Designing a nanobody against toxin ParE1

How does a binder grip a surface where greasy and polar groups lie side by side? This site on toxin ParE1 from Methylococcaceae mixes tyrosines and a leucine, which invite nonpolar packing, with glutamines and arginines, which need hydrogen-bond partners when water is displaced.

Target sequence: MGSYKLSKKARADLKRIWLYGVKTHGNQRAEQYHQGLLDRFAQIAEQPYLYQAVDNIRAGYRRSVYGTDSIYYRINGGIVEIMTILGHQDTEDWL

Starting nanobody: QVQLQESGGGLVQAGGSLRLSCAASGSNVRIRSAGWYRQAPGKEREFVAAIYSSGSTNYRDSVKGRFTISRDNAKNTVYLQMNSLKPEDTAVYYCAADISPYSGSGAYWGQGTQVTVSS

Here is the predicted structure of the unmutated complex.
Amino acid sequence: MGSYKLSKKARADLKRIWLYGVKTHGNQRAEQYHQGLLDRFAQIAEQPYLYQAVDNIRAGYRRSVYGTDSIYYRINGGIVEIMTILGHQDTEDWL
Amino acid sequence: QVQLQESGGGLVQAGGSLRLSCAASGSNVRIRSAGWYRQAPGKEREFVAAIYSSGSTNYRDSVKGRFTISRDNAKNTVYLQMNSLKPEDTAVYYCAADISPYSGSGAYWGQGTQVTVSS
């Protein structure tokens, strides 16, 4: 199994997404989506080059889309670092 | 259920060519990105090539200029043209794809196809 790490920002993003999901869709759906994100991080760690590089947004970053969120990550010393997780609206603000 | 099916592997002499295909099946699926990985006996699986929704590509350095990845979106199929094959290219080649159905997305692997290059 490939390895990954979450940045402080990505941990905060996960919490924000979880809280939003609970408020909007209820605990069960929020748990499901949260587990889906964790599963995707593991998939990124197994296949880090499967997802497109986004150097035009941030040098050295790649992006994997899960649901309505984009997971931005980089590869550092063979370890995947999950840097930030942005929703559709957040992506527009970031850009 | 989404499935990836590789084909086109086989035995070839050094300097020869093979074309691998990877077809994605399933209702309402689209390939966002796809790639080829390979694993030789006793070695870790390694990246070979990827093609993205933008049409851009990425290659392992050791295959640049010899291998070409391409896609046919109408057929949900990805190809790897392998030219100037070397014995060190011998491996099981796996297709991997990021598939985007309306209800979610996932990364999928095929079962693998053997490529053997004899000297």

All structures and binding changes here are computed, and none has been checked by experiment. Numbering is sequential along each chain, and residues belong to the nanobody unless assigned to the target. CDR1, CDR2 and CDR3 are its binding loops.

1. Q: Does binding survive tyrosine in place of Asn58 and valine in place of Ala107?
A: Yes, and it is predicted to improve, so both are kept. In CDR2, Tyr58 packs against target Tyr49, which asparagine only grazes. In CDR3, Val107 keeps the contact with target Gln43 and adds target Leu50, while Ser105 now meets target Arg40. Burying more nonpolar surface plausibly helps, though neither substitution is isolated.

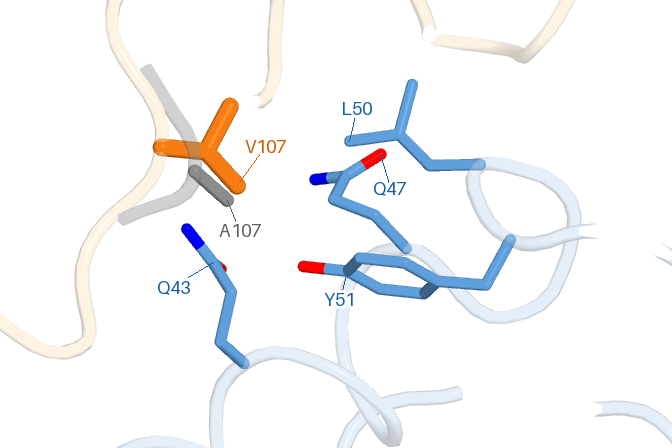
Valine (orange) in place of Ala107 (gray), with target Gln43, Gln47, Leu50 and Tyr51 (blue). These views use one predicted model apiece and draw its polar contacts as dashes; the discussion ignores those that don't recur across predictions.

2. Q: Do asparagine in place of Ser33, phenylalanine in place of Ser103 and proline in place of Gly104 bring a gain in affinity?
A: Yes, computed affinity improves, and all three carry forward. Asn33 in CDR1 retains serine's hydrogen bond to the backbone of target Leu50 and also packs against that residue. Neither new CDR3 residue makes steady contact, and Ser105 and Val107 lose some packing, so the contacts leave the gain largely unexplained.

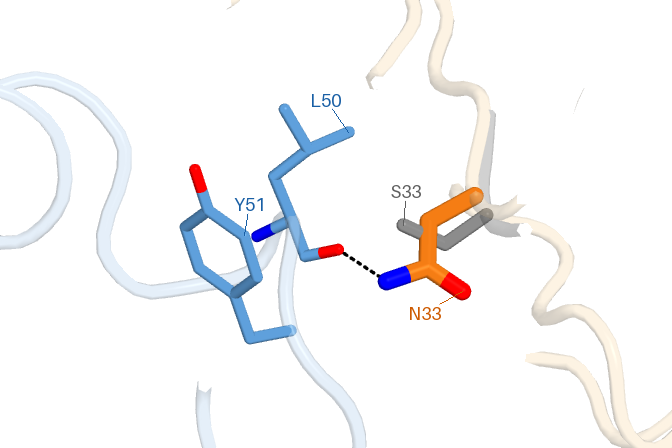
Asparagine in place of Ser33, beside target Leu50 and Tyr51.

3. Q: Is the variant with tyrosine in place of Asn33, methionine in place of Ala34 and glutamate in place of Tyr52 predicted to bind more strongly?
A: No, it appears to bind far more weakly, with no reliable bound structure. The original residues gather around target Leu50, and Tyr52 in CDR2 hydrogen-bonds to the backbone of target Tyr49. Crowding, added charge or the lost ring could each be responsible.

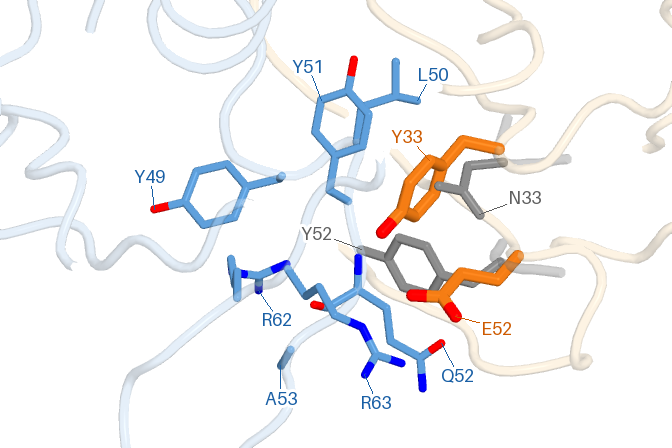
Glutamate in place of Tyr52 and tyrosine in place of Asn33, overlaid on the earlier pose near target Tyr49 through Gln52.

4. Q: Does binding survive isoleucine in place of Val29 and asparagine in place of Arg32?
A: Yes, predicted binding is about the same, and neither is adopted here. Both sit in CDR1, where position 29 makes no lasting contact and Arg32 has only a glancing touch with target Val65 to lose.

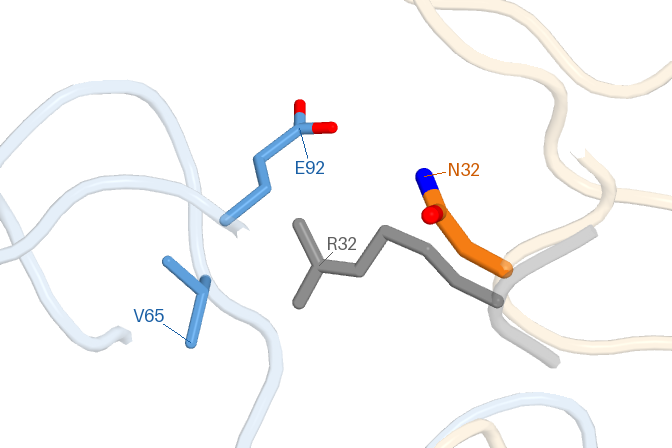
Asparagine in place of Arg32, with target Val65 and Glu92.

5. Q: Do serine in place of Asn33, asparagine in place of Tyr58 and alanine in place of Val107 raise affinity?
A: No, modelled affinity falls sharply, and the complex cannot be placed with confidence. These reversions shrink the side chains that cover target Tyr49 and Leu50, suggesting that this patch helps anchor the nanobody.

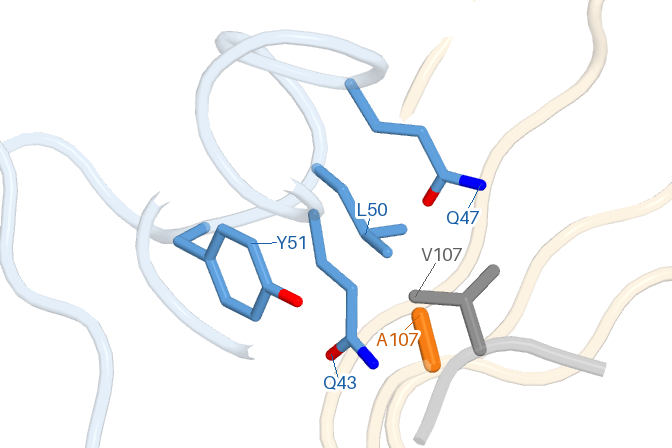
Alanine in place of Val107, near target Gln43 and Leu50.

6. Q: Is stronger binding predicted with asparagine in place of Arg32, leucine in place of Pro104 and serine in place of Gly106?
A: Yes, and this becomes the best design so far. Leu104 rests against target Tyr66, where proline has no steady partner. Asn32 and Ser106 make no lasting contact, but Asp98 now meets target Tyr51, Phe103 reaches target Gly67, and the Ser105 backbone hydrogen-bonds to target Arg40. CDR3 seems to sit more closely as a whole.

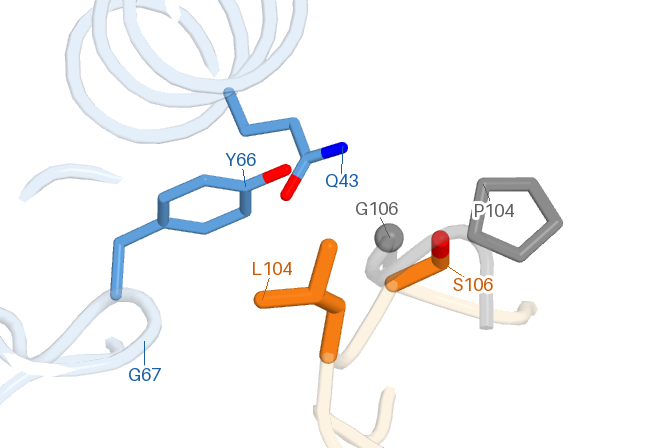
Leucine in place of Pro104 and serine in place of Gly106 near target Gln43 and Tyr66, with the old binder overlaid on the new pose.

7. Q: Does binding stay intact with isoleucine in place of Val29, aspartate in place of Tyr58 and proline in place of Leu104?
A: No, it is predicted to weaken greatly. Position 58 trades packing against target Tyr49 for a salt bridge with target Arg62. Pro104 still touches target Tyr66, and Ile29 stays unengaged. Charged groups are costly to strip of water, so the bridge may repay little of the lost aromatic contact.

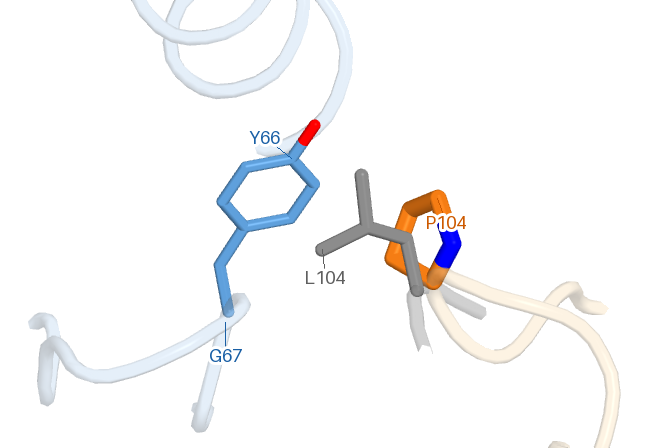
Proline in place of Leu104, beside target Tyr66 and Gly67.

8. Q: Is affinity gained with serine in place of Asn33, serine in place of Phe103 and threonine in place of Leu104?
A: No, computed affinity drops. Ser33 keeps the hydrogen bond to target Leu50 without the packing. Position 103 exchanges ring contact with target Gly67 and Thr68 for a backbone hydrogen bond to that glycine, while Thr104 still meets target Tyr66. These smaller, polar replacements probably bury less surface.

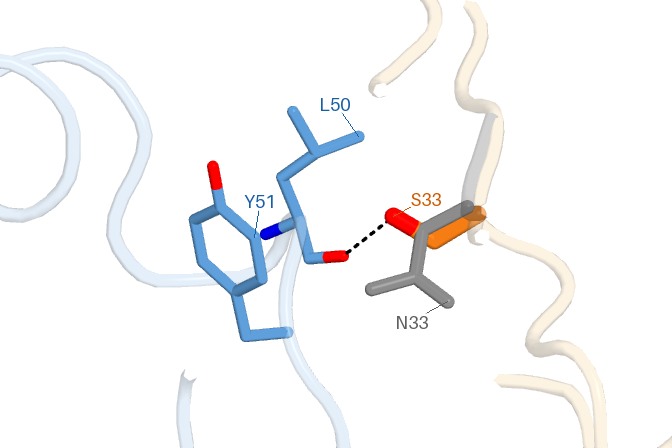
Serine in place of Asn33, beside target Leu50 and Tyr51.

9. Q: Is the variant with only serine in place of Asn33 predicted to bind more strongly?
A: No, it appears comparable, and Asn33 stays. The hydrogen bond to the backbone of target Leu50 persists, and the lost packing seems dispensable. This points to positions 103 and 104 for the decline in variant 8.

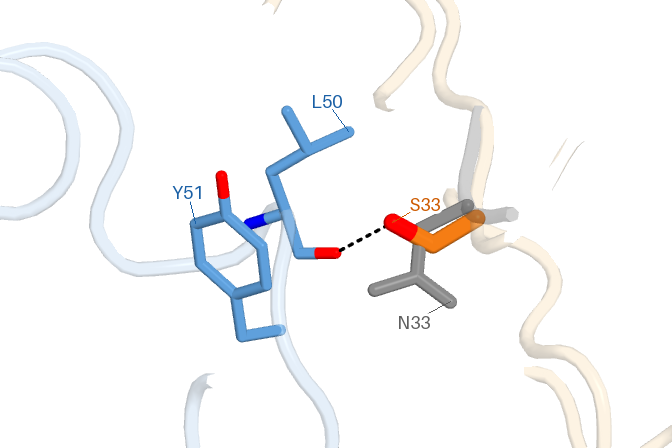
Serine in place of Asn33, with target Leu50 and Tyr51.

10. Q: Does binding survive aspartate in place of Asn33, arginine in place of Tyr58 and alanine in place of Leu104?
A: No, predicted binding is far weaker, and no dependable pose emerges. Charges replace the neutral partners of target Leu50 and Tyr49, while alanine offers target Tyr66 less surface. Any of these could contribute.

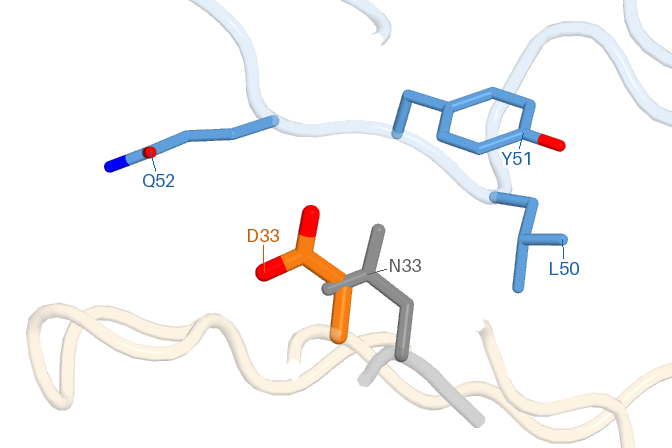
Aspartate in place of Asn33, near target Leu50, Tyr51 and Gln52.

11. Q: Do glycine in place of Ala34, valine in place of Pro101 and proline in place of Leu104 increase affinity?
A: No, expected affinity is essentially unchanged, so the variant is set aside. The contacts hold too: position 34 skims target Leu50, position 101 in CDR3 has no steady partner, and position 104 lies against target Tyr66.

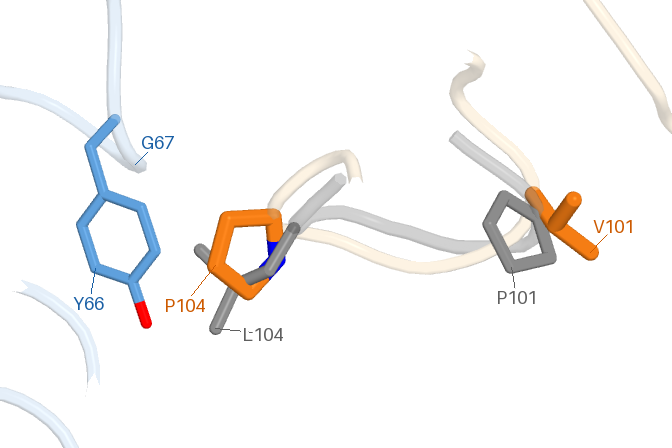
Proline in place of Leu104 and valine in place of Pro101, with target Tyr66 and Gly67.

12. Q: Is tighter binding predicted with just proline in place of Leu104?
A: No, it appears weaker. Both residues contact target Tyr66, but leucine may cover the ring better or leave the backbone freer to fit. The other substitutions in variant 11 apparently offset this cost.

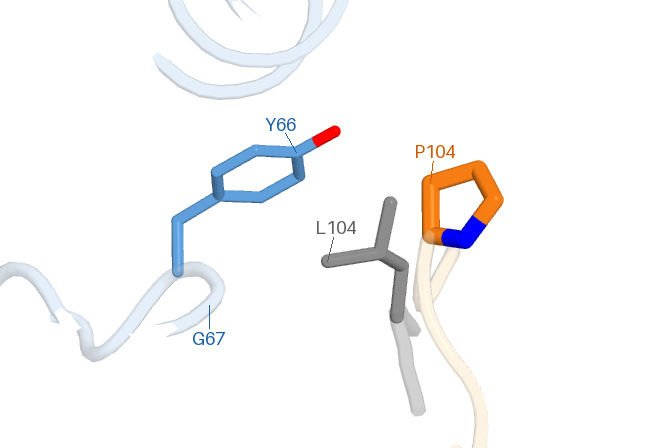
Proline in place of Leu104, near target Tyr66 and Gly67.

13. Q: Does binding survive glutamate in place of Tyr52?
A: No, modelled binding weakens severely, leaving no trustworthy pose. Tyr52 lies against target Leu50, Tyr51 and Gln52, and hydrogen-bonds to target Arg62 and the backbone of target Tyr49. Glutamate lacks both the ring and the donor hydroxyl, and the nearby arginine evidently cannot compensate. This substitution could by itself account for variant 3.

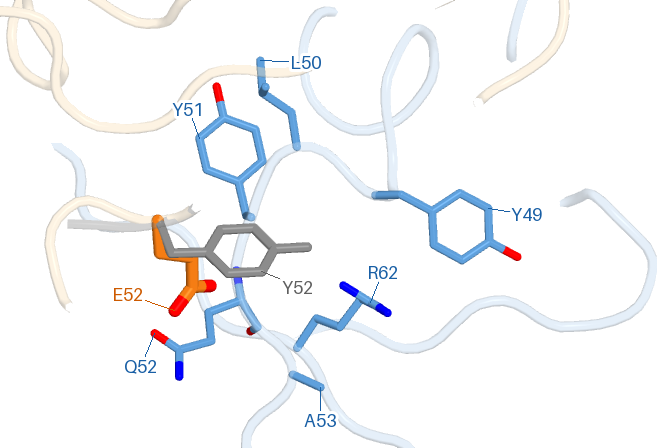
Glutamate in place of Tyr52, overlaid on the earlier pose near target Tyr49, Gln52 and Arg62.

14. Q: Is valine in place of Pro101 a gain-of-affinity substitution?
A: Yes, predicted affinity improves, making this the best design so far. Neither residue holds a target contact, yet Asp98 gains a hydrogen bond to target Tyr51, and Ser106 gains one to target Gln43. Removing proline's backbone constraint may let these CDR3 neighbours align better.

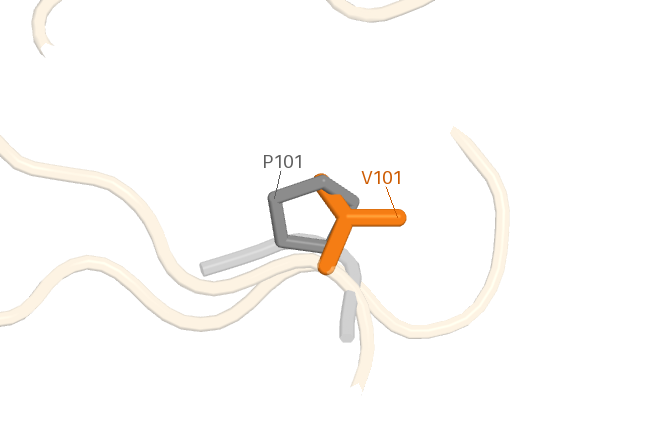
Valine in place of Pro101, with no target residue close enough to draw.

15. Q: Is the variant with isoleucine in place of Val29 predicted to bind more strongly?
A: No, it appears comparable, and Val29 remains. Neither side chain engages the target, so the extra carbon presumably adds nothing to the interface.

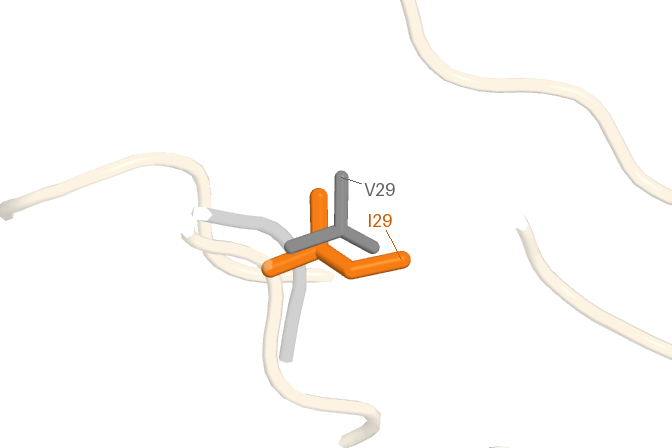
Isoleucine in place of Val29, with no target residue near enough to show.

16. Q: Does binding stay intact with serine in place of Asn33, glycine in place of Ser54 and leucine in place of Val107?
A: No, it is expected to weaken. Gly54 in CDR2 loses serine's hydrogen bond to target Gln52, positions 33 and 107 stop packing against target Leu50, and Asp98 loses its bond to target Tyr51. Given variant 9, positions 54 and 107 are the likelier causes.

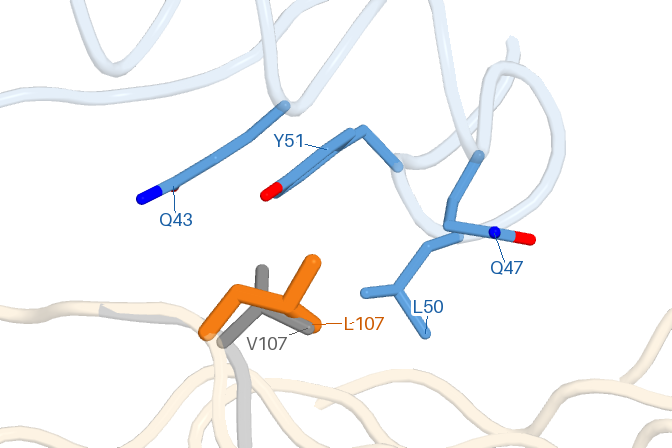
Leucine in place of Val107, near target Gln43 and Leu50.

17. Q: Do phenylalanine in place of Ala34, isoleucine in place of Ser56 and tyrosine in place of Ser105 improve affinity?
A: No, they reduce computed affinity. Phe34 still only brushes target Leu50, and Ile56 in CDR2 swaps a hydrogen bond to target Gln52 for packing. Tyr105 gives up hydrogen bonding to target Arg40, lying against it and target Tyr66 while its backbone bonds to target Gln43. Phe103 and Leu104 lose their contacts, perhaps displaced by the new ring.

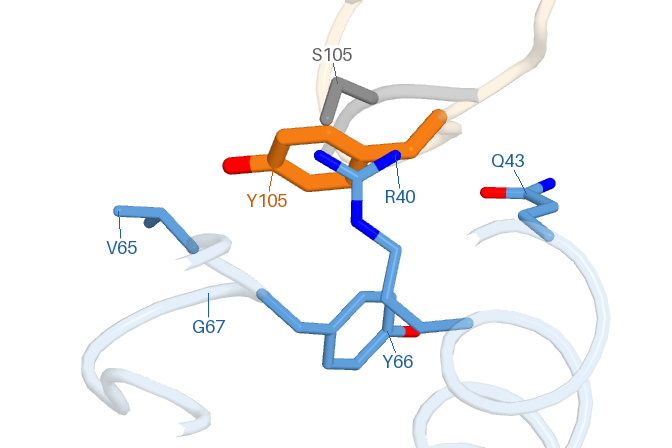
Tyrosine in place of Ser105, among target Arg40, Gln43 and Tyr66.

18. Q: Is stronger binding predicted with tryptophan in place of Asn33, asparagine in place of Phe103 and tyrosine in place of Ser106?
A: No, it appears far weaker, and the bound arrangement is uncertain. Large rings may not fit where small residues hydrogen-bond to target Leu50 and Gln43, and the ring covering target Gly67 and Thr68 is gone.

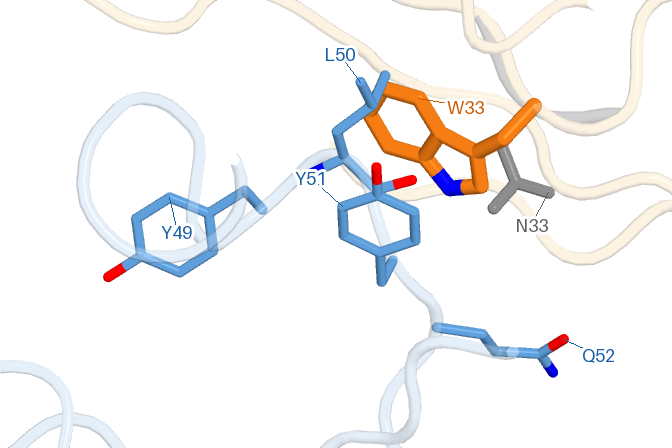
Tryptophan in place of Asn33, overlaid on the earlier pose near target Tyr49 through Gln52.

The best design overall is variant 14, predicted to bind far better than the start. It carries the new residues Asn32, Asn33, Tyr58, Val101, Phe103, Leu104, Ser106 and Val107.

Final sequence: QVQLQESGGGLVQAGGSLRLSCAASGSNVRINNAGWYRQAPGKEREFVAAIYSSGSTYYRDSVKGRFTISRDNAKNTVYLQMNSLKPEDTAVYYCAADISVYFLSSVYWGQGTQVTVSS

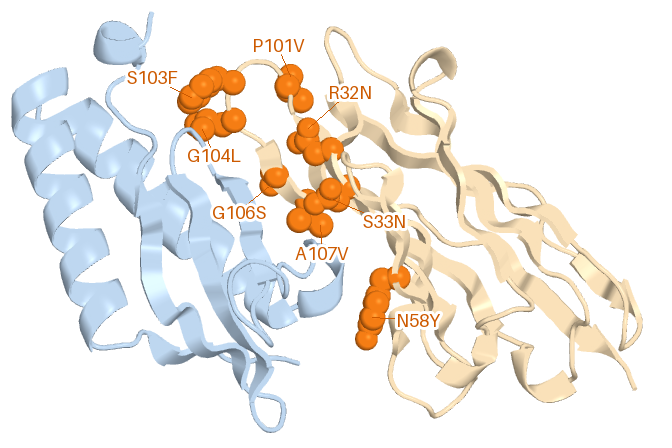
The final complex, with the target pale blue, the binder pale orange and side chains that differ from the start as orange spheres.

The predictions favor aromatic and compact nonpolar side chains around target Tyr49 and Leu50: Tyr52 most clearly, with Tyr58, Val107 and framework Phe47. Framework Tyr37 and Trp109 meet target Gln47. In CDR3, they favor nonpolar Phe103 and Leu104 over target Tyr66 through Thr68, supported indirectly by Val101.

Small polar residues complete the modelled interface. Asparagine or serine at 33 bonds to the target backbone, Ser54 and Ser56 to target Gln52, Ser105 to target Arg40, and Ser106 to target Gln43. Asp98 forms a salt bridge with target Arg40 and a hydrogen bond with target Tyr51.

The predictions disfavor glutamate at 52 and proline at 101 or 104. Less certainly, because these substitutions come in groups, they argue against charge at 33 or 58, stripping the hydroxyls from 54 and 56, and bulky rings at 33, 105 or 106.